User: The target is the Bacillithiol system redox-active protein YtxJ, from Bacillaceae, and the binder is a nanobody.
Target sequence: MKKIESKEQLTELYKQNEPFFLMKNSTTCPISSEAFNEMESYADSNPAYPVYYLNVQELRDVSHEIAEDLNVKHESPQVLFINKEEVVWNASHWKVTKKNAEKATTQL
Starting binder: EVQLQASGGGLVQAGGSLRLSCAASRSISSLQSVGWYRQAPGKQRELVASIFSSGDTYYPDSVKGRFAISRDNAENTVYLQMNSLKPEDTAVYYCNTMDEDDDEFWGQGTQVTVSS

Computed backbone of the complex, before any changes:
């Protein structure tokens, strides 16, 4: 996965107007650690769309802004599938899996 | 800030059952998750069950099918029903929560001892 370290990087993704996955990762939660491994495995499988992550503890304001702007409840771990600045699919906690991410792309 | 009180530990024979309780100082319906962890002597603390605000639950394979987590929102309490207990389940059990701001809070432990 590619790490998002700033709001500017996220803004650039929106401008590209391409679908992408964004993971909100918690650096302290064991469930988030498993979810991170699942999404790393998905990203390594040559996925149809790019996979990004941010650490919530490093980007709290950005993480909450995403929830407000895209009208989705904030959770961590959480993966958003974003197309044209709209969340078209999301999963949280134990539902963050490679299998579910693969399935989400078939709903475009 | 969330205060958690874990209780219900004790000594039980292998194959037996025990129910743990975790009482929270505030409403649990707004917390992202409430979970149970355990730590055996000389080992790292490990997750054994979680329940999320959605009502969804999680169990690692070591306890799946034997442990059941549930909640009572009216009593601000989360329960861990432990069935078919094994000596390997002997540990101090802790409840933990993550609030809506991704901050974690821990309760004090309750000892569970499973005799062979």
């Amino acid at each position: 996965m590619k790490k998002i370290e700033s709001k500017e990087q996220l803004t650039e993704l929106y401008k590209q107007n391409e679908p992408f996955f964004l993971m909100k990762n918690s650096t302290t939660c064991p469930i988030s650690s498993e979810a991170f491994n699942e999404m790393e495995s998905y990203a390594d499988s040559n996925p149809a769309y790019p996979v990004y992550y941010l650490n919530v503890q490093e980007l709290r304001d950005v993480s909450h802004e995403i929830a407000e702007d895209l009208n989705v409840k904030h959770e961590s771990p959480q993966v958003l599938f974003i197309n044209k600045e709209e969340v078209v699919w999301n999963a949280s906690h134990w539902k963050v899996t490679k299998k579910n991410a693969e399935k989400a792309t078939t709903q475009l | 800030e969330v205060q958690l009180q874990a209780s219900g530990g004790g000594l039980v024979q292998a194959g037996g059952s025990l129910r743990l309780s975790c009482a929270a100082s505030r409403s649990i319906s707004s917390l992202q998750s409430v979970g149970w962890y355990r730590q055996a002597p000389g080992k790292q603390r490990e997750l054994v069950a979680s329940i999320f605000s959605s009502g969804d639950t999680y169990y690692p394979d070591s306890v799946k099918g034997r442990f059941a987590i549930s909640r009572d929102n009216a009593e601000n309490t989360v329960y861990l029903q432990m069935n078919s207990l094994k000596p390997e389940d002997t540990a101090v059990y802790y409840c933990n929560t993550m609030d809506e701001d991704d901050d974690e809070f821990w309760g004090q432990g309750t000892q569970v001892t499973v005799s062979s």
All structures and outcomes here are computed, not measured, so experiments could show something different. The starting binder is the first reference. What happens to binding of the target when it carries Q32S + M98L + D101E?

Advisor: Binding probably deteriorates, and by a wide margin, so the reference stays as it is. In the reference, Q32 in CDR1 hydrogen-bonds to the backbone of the target's S76. In CDR3, M98 rests against the target's C29, and D101 reaches the target's R60 through its own backbone. The model can't place the variant reliably, so its new contacts are unknown. Serine is shorter than glutamine and may not reach S76, but the three substitutions can't be separated.

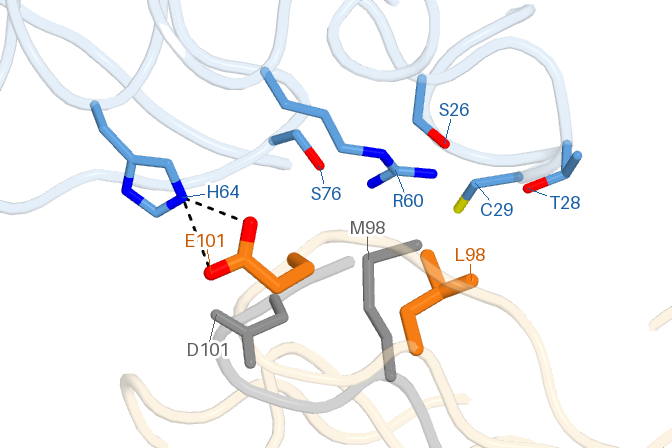
M98L and D101E in close-up, with the old side chains gray, the new ones orange and target residues including C29, R60 and S76 blue. Each close-up shows one of several predicted models, with close polar atoms joined by dashes; some don't hold up in repeat predictions, and the text doesn't count them.

User: Is the T57S + Y58S variant worse at binding than the reference?

Advisor: Yes, it is predicted to be worse, and neither substitution is kept. Both positions are in CDR2. Y58 lies against the target's W94, while T57 only grazes it. The variant's pose is too uncertain to read. A plausible reason is that serine at 58 has no aromatic ring to set against the tryptophan.

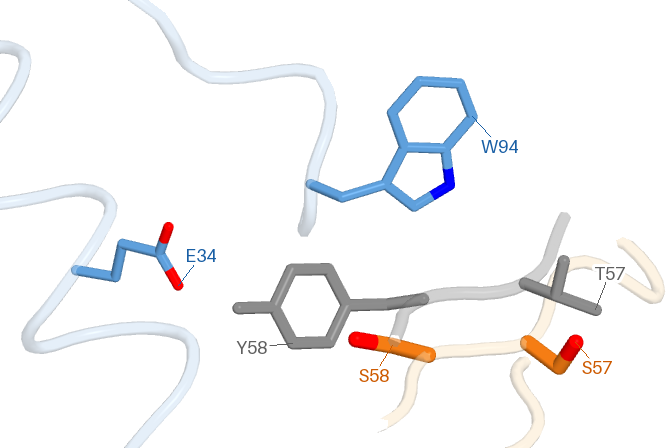
Y58S and T57S in close-up, with the target's E34 and W94.

User: Next step: Q32M + E104F. What does this do to the strength of the complex?

Advisor: It is predicted to weaken it, so the reference is unchanged. Q32 again stands to lose its hydrogen bond to the backbone of the target's S76, since methionine's side chain is nonpolar. E104, in CDR3, has only slight contact with the target's T28 and C29. The model gives no trustworthy placement for M32 or F104, so the share of each is open.

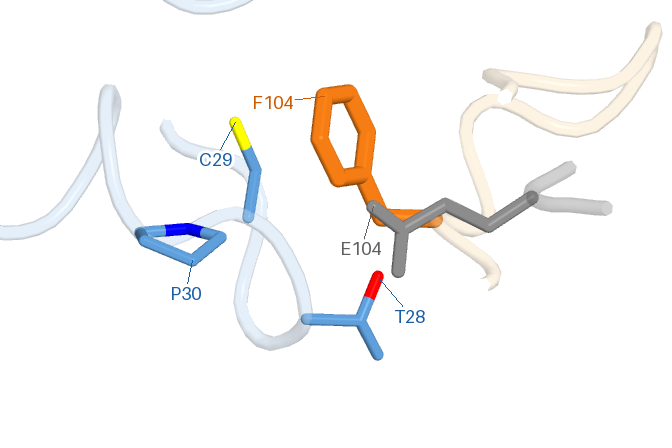
E104F in close-up, with the target's T28, C29 and P30.

User: Would you expect Q32S + D101E + E104Q to destabilise the binder–target complex?

Advisor: Yes, the complex is likely destabilised, and strongly; nothing is carried forward. This step shares Q32S and D101E with the first one, but leaves M98 alone and makes E104 neutral. So a large predicted loss doesn't depend on M98L. The shared pair is under suspicion, with Q32S again shortening the side chain that holds S76, yet no step tests either alone. Once more, the variant's contacts can't be read.

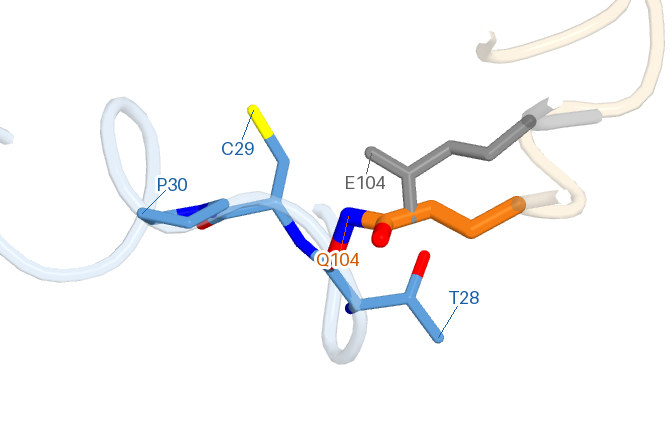
E104Q in close-up, with the target's T28, C29 and P30.

User: Assess whether F52H + S53R is likely to gain or lose affinity for the target.

Advisor: It is likely to gain affinity, so H52 and R53 both enter the reference. In CDR2, F52 sits against the target's I31 and H93. H52 gives up I31, keeps H93, and adds a hydrogen bond to the target's E75. S53 makes only faint contact with the target's K73 and E75, whereas R53 forms a salt bridge with E75. The opposite charges probably help, even though R53 also lies near the like-charged K73. Q32 now touches E75 too. The two substitutions came together, so the gain can't be divided between them.

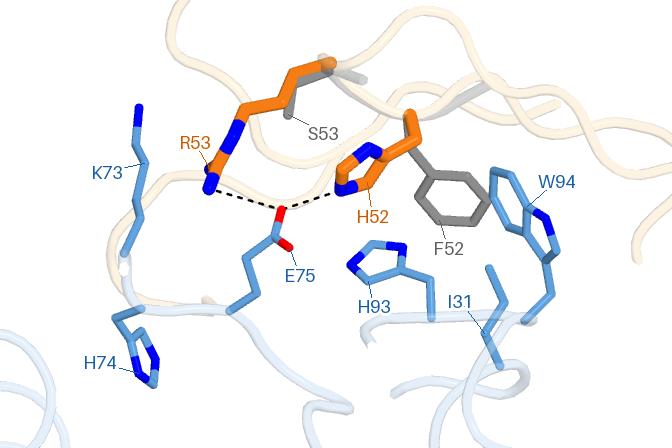
F52H and S53R in close-up, with target residues including K73, E75 and H93.

User: What happens to binding when the new reference carries Y58H + D101F?

Advisor: Binding probably improves, and both substitutions are kept. The contacts hardly change, though. H58 lies against the target's W94 as Y58 did, which fits a preference for an aromatic ring there. F101 keeps the hydrogen bond from its backbone to the target's R60. Nothing in these contacts explains the predicted gain, or says which substitution brings it.

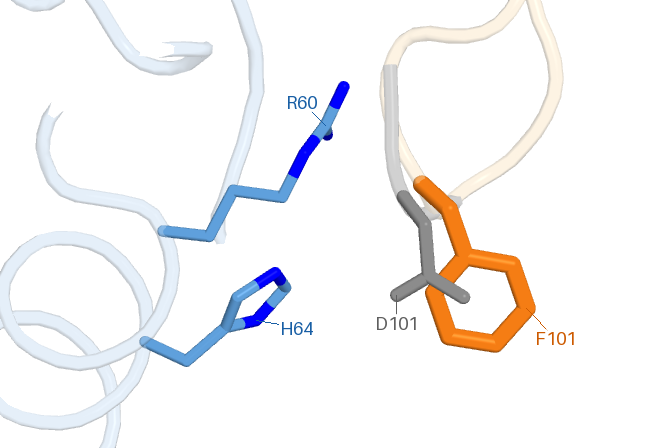
D101F in close-up, with the target's R60 and H64.

User: Is the F101E + D102H variant worse at binding than the reference?

Advisor: Yes, it is predicted to be far worse, so F101 and D102 stay. D102 is a busy CDR3 residue: it forms a salt bridge with the target's R60, hydrogen-bonds to the target's H74 and S76, and rests against V56. Histidine lacks aspartate's firm negative charge, which probably costs the pairing with R60. F101E may add to the loss, but the variant has no dependable pose to show how.

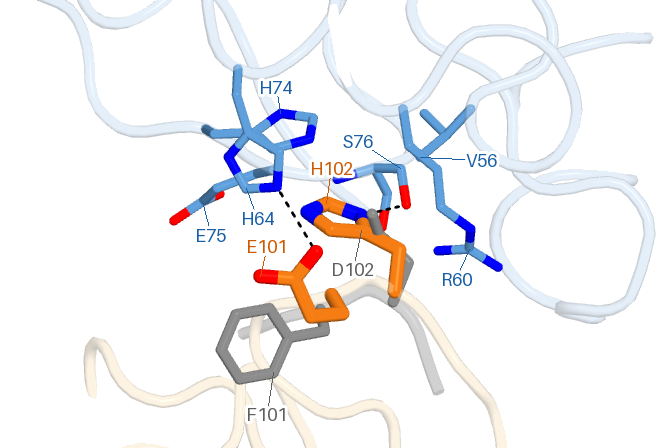
D102H and F101E in close-up, with target residues including V56, R60, H74 and S76.

User: What does Q32V + R53K do to the strength of the complex?

Advisor: It is predicted to weaken it greatly, and the reference stands. Q32 now hydrogen-bonds to the target's H93 as well as to the backbone of S76, and valine's side chain can do neither. R53K keeps the positive charge, so lost charge can't be the explanation at 53. Whether K53 still pairs with the target's E75 is unknown, because the variant's placement is unreliable.

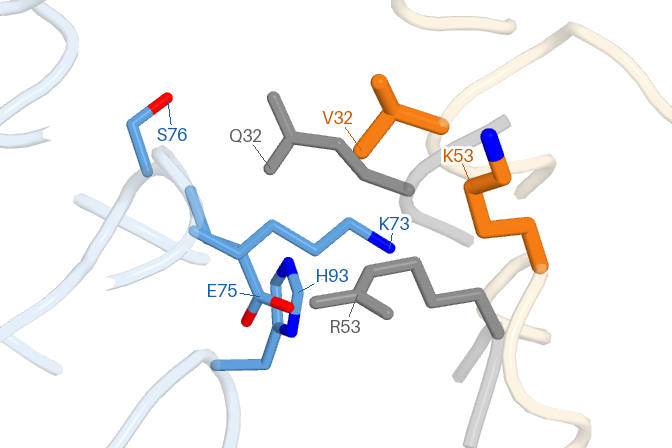
Q32V and R53K in close-up, with the target's K73, E75, S76 and H93.

User: Would you expect F101Y + D102T to destabilise the complex?

Advisor: Yes, the complex is likely destabilised, and strongly; neither is kept. Y101 keeps the backbone hydrogen bond to the target's R60 and gains contact with H64. S50 in CDR2 also picks up a hydrogen bond to the target's W94. Against that, T102 loses the salt bridge with R60 and the hydrogen bonds to H74 and S76, keeping only looser contact with H74, E75 and S76. Threonine carries no charge, so the lost pairing with R60 is the likelier cause.

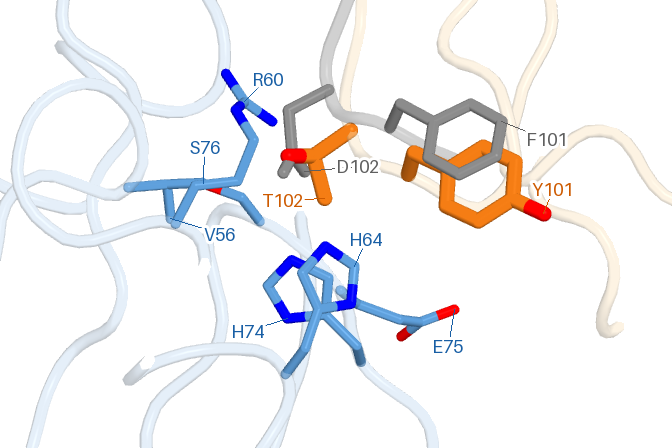
D102T and F101Y in close-up, with target residues including R60, H64, H74 and S76.

User: Assess whether Q32Y + F101W is likely to gain or lose affinity.

Advisor: It is likely to lose affinity, by a large amount, so Q32 and F101 remain. Y32 finds new hydrogen bonds to the target's H74, including its backbone, but gives up those to S76 and H93. W101 keeps the backbone hydrogen bond to R60 and adds contact with H64, while E104 loses its contact with C29. Tyrosine is much bulkier than glutamine, which may be why the old contacts at 32 aren't kept. The share of F101W is unclear.

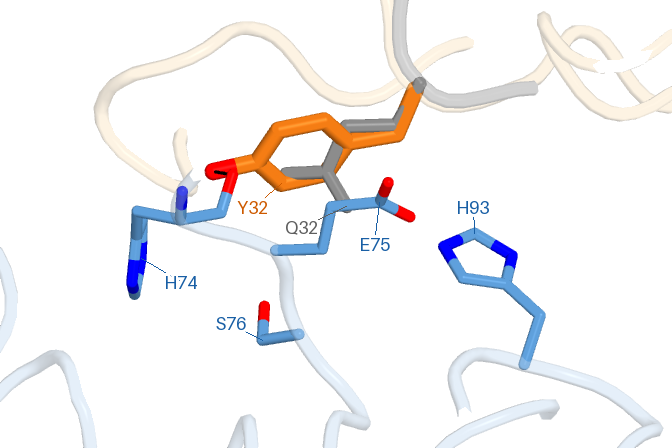
Q32Y in close-up, with the target's H74, E75, S76 and H93.

User: What happens to binding with S54D + D103T + E104L?

Advisor: Binding probably stays level, so the reference isn't replaced. D54, in CDR2, comes only loosely near the target's K95. In CDR3, T103 loses the salt bridge D103 makes with the target's R60, and L104 has slighter contact around C29 than E104 does. The loss at 103 may be cushioned because D102 still pairs with R60. Small gains and losses could also be cancelling out.

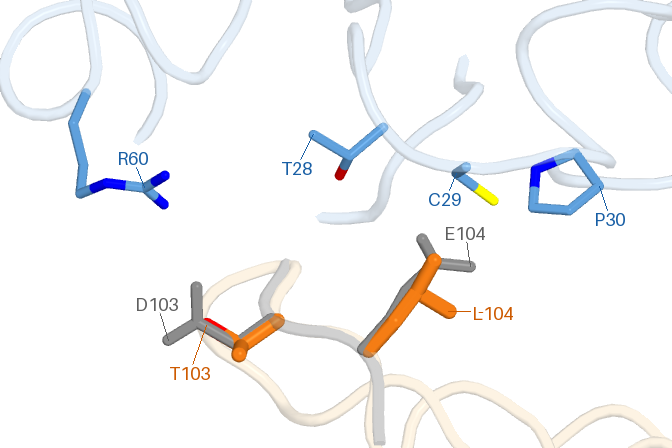
E104L and D103T in close-up, with the target's T28, C29, P30 and R60.

User: Is the R53S + H58Y + E104L variant worse at binding than the reference?

Advisor: Yes, it is predicted to be worse, and none of the three is kept. Y58 lies against the target's W94 just as H58 does. L104 loses E104's contact with C29 and only skims T28 and P30. The clearest change is at 53: serine is uncharged, so the salt bridge with the target's E75 is gone. That is the likeliest reason, though no step isolates it.

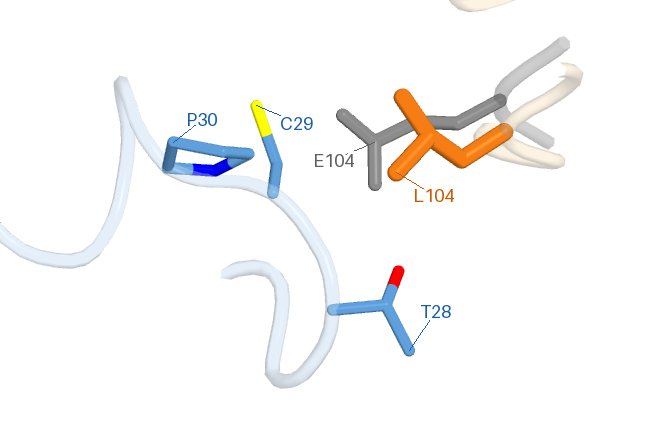
E104L in close-up, with the target's T28, C29 and P30.

User: What does S30G + M98L + E104L do to the strength of the complex?

Advisor: It is predicted to strengthen it, so G30, L98 and L104 all join the reference. The contacts offer little explanation. Position 30, in CDR1, has no lasting contact before or after. L98 rests against the target's C29 as M98 did, and L104 touches T28 and P30 only lightly. S50 gains a hydrogen bond to W94, but the same bond appeared in two variants predicted to be far worse, so it isn't enough by itself. M98L and E104L have each also been part of losing sets, so their effect seems to depend on their company.

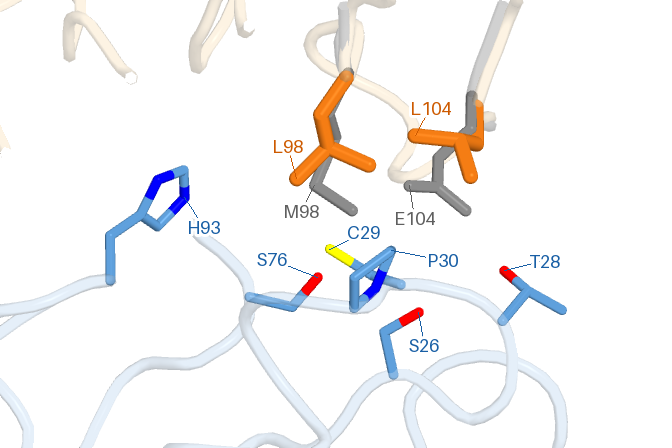
M98L and E104L in close-up, with target residues including T28, C29, P30 and H93.

User: Would you expect H52N + D56Q to destabilise the complex?

Advisor: Yes, the complex is likely destabilised, and strongly, so H52 and D56 stay. Both are in CDR2. N52 loses the hydrogen bond to the target's E75 and keeps only slight contact with H93. Q56 is uncharged, so it can't keep D56's salt bridge with the target's K95. Q32's bond to H93 and D102's salt bridge with R60 disappear as well. Losing charge at 56 probably matters, but the two substitutions aren't separated.

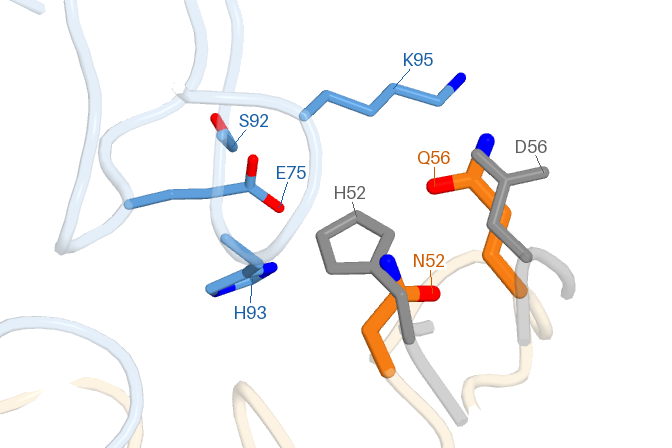
H52N and D56Q in close-up, with the target's E75, S92, H93 and K95.

User: Assess whether L98E + L104I is likely to gain or lose affinity.

Advisor: It is likely to gain affinity, and E98 and I104 are carried forward. L98 rests against the target's C29, while E98 instead hydrogen-bonds to the target's S76 and H93. I104 takes up the contact with C29 that L104 lacked. A polar, charged side chain probably suits S76 and H93 better than leucine does, and the nonpolar contact with C29 passes to 104. The pair came together, so credit can't be split.

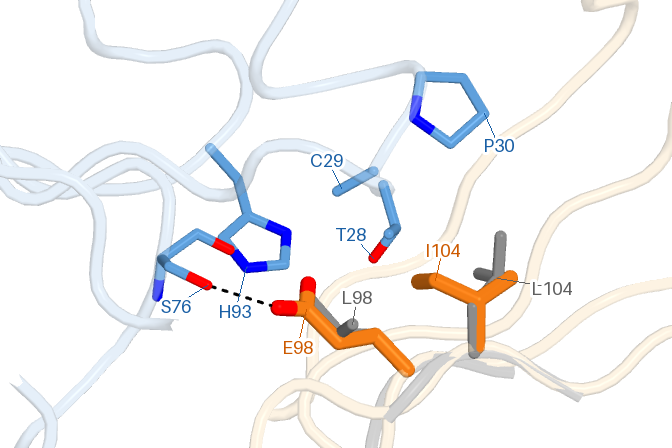
L98E and L104I in close-up, with target residues including C29, S76 and H93.

User: What happens to binding when the reference carries S33D + D102E?

Advisor: Binding probably deteriorates badly, so S33 and D102 are kept. E102 still has its salt bridge with the target's R60 and its hydrogen bonds to H74 and S76. D33, in CDR1, sits more firmly against H93. The losses are elsewhere: Y37 leaves P30, E98 loses its bond to H93, and I104 leaves C29. Glutamate is longer than aspartate, which may disturb the fit, but S33D could equally be responsible.

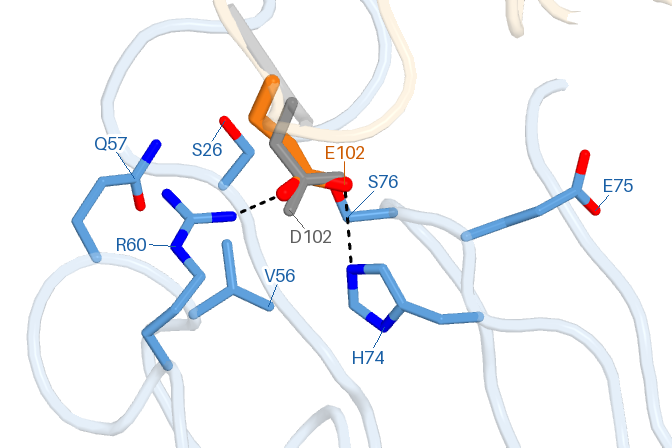
D102E in close-up, with target residues including V56, R60, H74 and S76.

User: Is the R53V + E98D variant worse at binding than the reference?

Advisor: Yes, it is predicted to be far worse, and the reference stands. Valine has no charge to pair with the target's E75. D98 keeps the negative charge but is shorter than E98, so it may not reach S76 and H93. The variant's pose is too uncertain to confirm either loss.

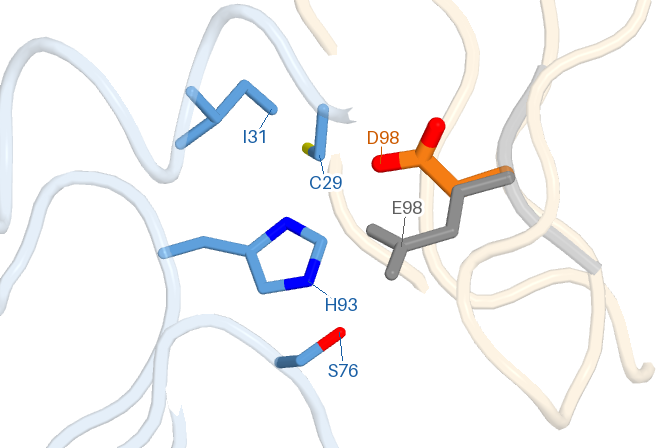
E98D in close-up, with the variant laid onto the earlier design's pose, beside the target's C29, I31, S76 and H93.

User: Which design is the overall best, and how does it compare with the start?

Advisor: It is the reference left standing after L98E + L104I, and it is predicted to bind far better than the start. It carries S30G, F52H, S53R, Y58H, M98E, D101F and E104I.
Final binder: EVQLQASGGGLVQAGGSLRLSCAASRSISGLQSVGWYRQAPGKQRELVASIHRSGDTHYPDSVKGRFAISRDNAENTVYLQMNSLKPEDTAVYYCNTEDEFDDIFWGQGTQVTVSS

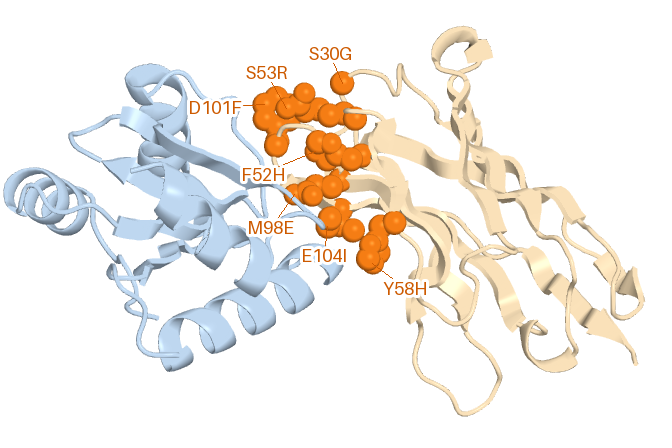
The whole final complex, with the target pale blue, the binder pale orange and the side chains that differ from the start shown as orange spheres.

User: So what does this target want from a binder?

Advisor: The predictions favor charged and polar side chains matched to the target's own, plus a few aromatic and nonpolar contacts. Most substitutions came in groups, so these are leanings, not proofs.

In CDR1, keep Q32 for S76 and H93: serine, methionine, valine and tyrosine all appeared only in losing sets. In CDR2, R53 suits E75, and lysine, serine and valine there all went with losses. H52 also serves E75, and D56 pairs with K95; the one step that changed both was predicted to be far worse. Position 58 favors an aromatic ring against W94, either histidine or tyrosine, and not serine.

In CDR3, D102 looks demanding: histidine, threonine and even glutamate came with large predicted losses. Position 101 meets R60 through its backbone, yet its side chain still seems to matter, with phenylalanine favored and glutamate, tyrosine and tryptophan found only in losing sets. Glutamate at 98 suits S76 and H93. Isoleucine at 104 suits C29, while leucine gave mixed results, and phenylalanine and glutamine came with losses. Position 103 may be more forgiving, since D103T was part of a set that held level.

Above all, avoid removing the charges that face E75, R60 and K95, and don't assume that a similar residue is a safe swap: R53K, D102E and E98D all sat in sets predicted to be far worse.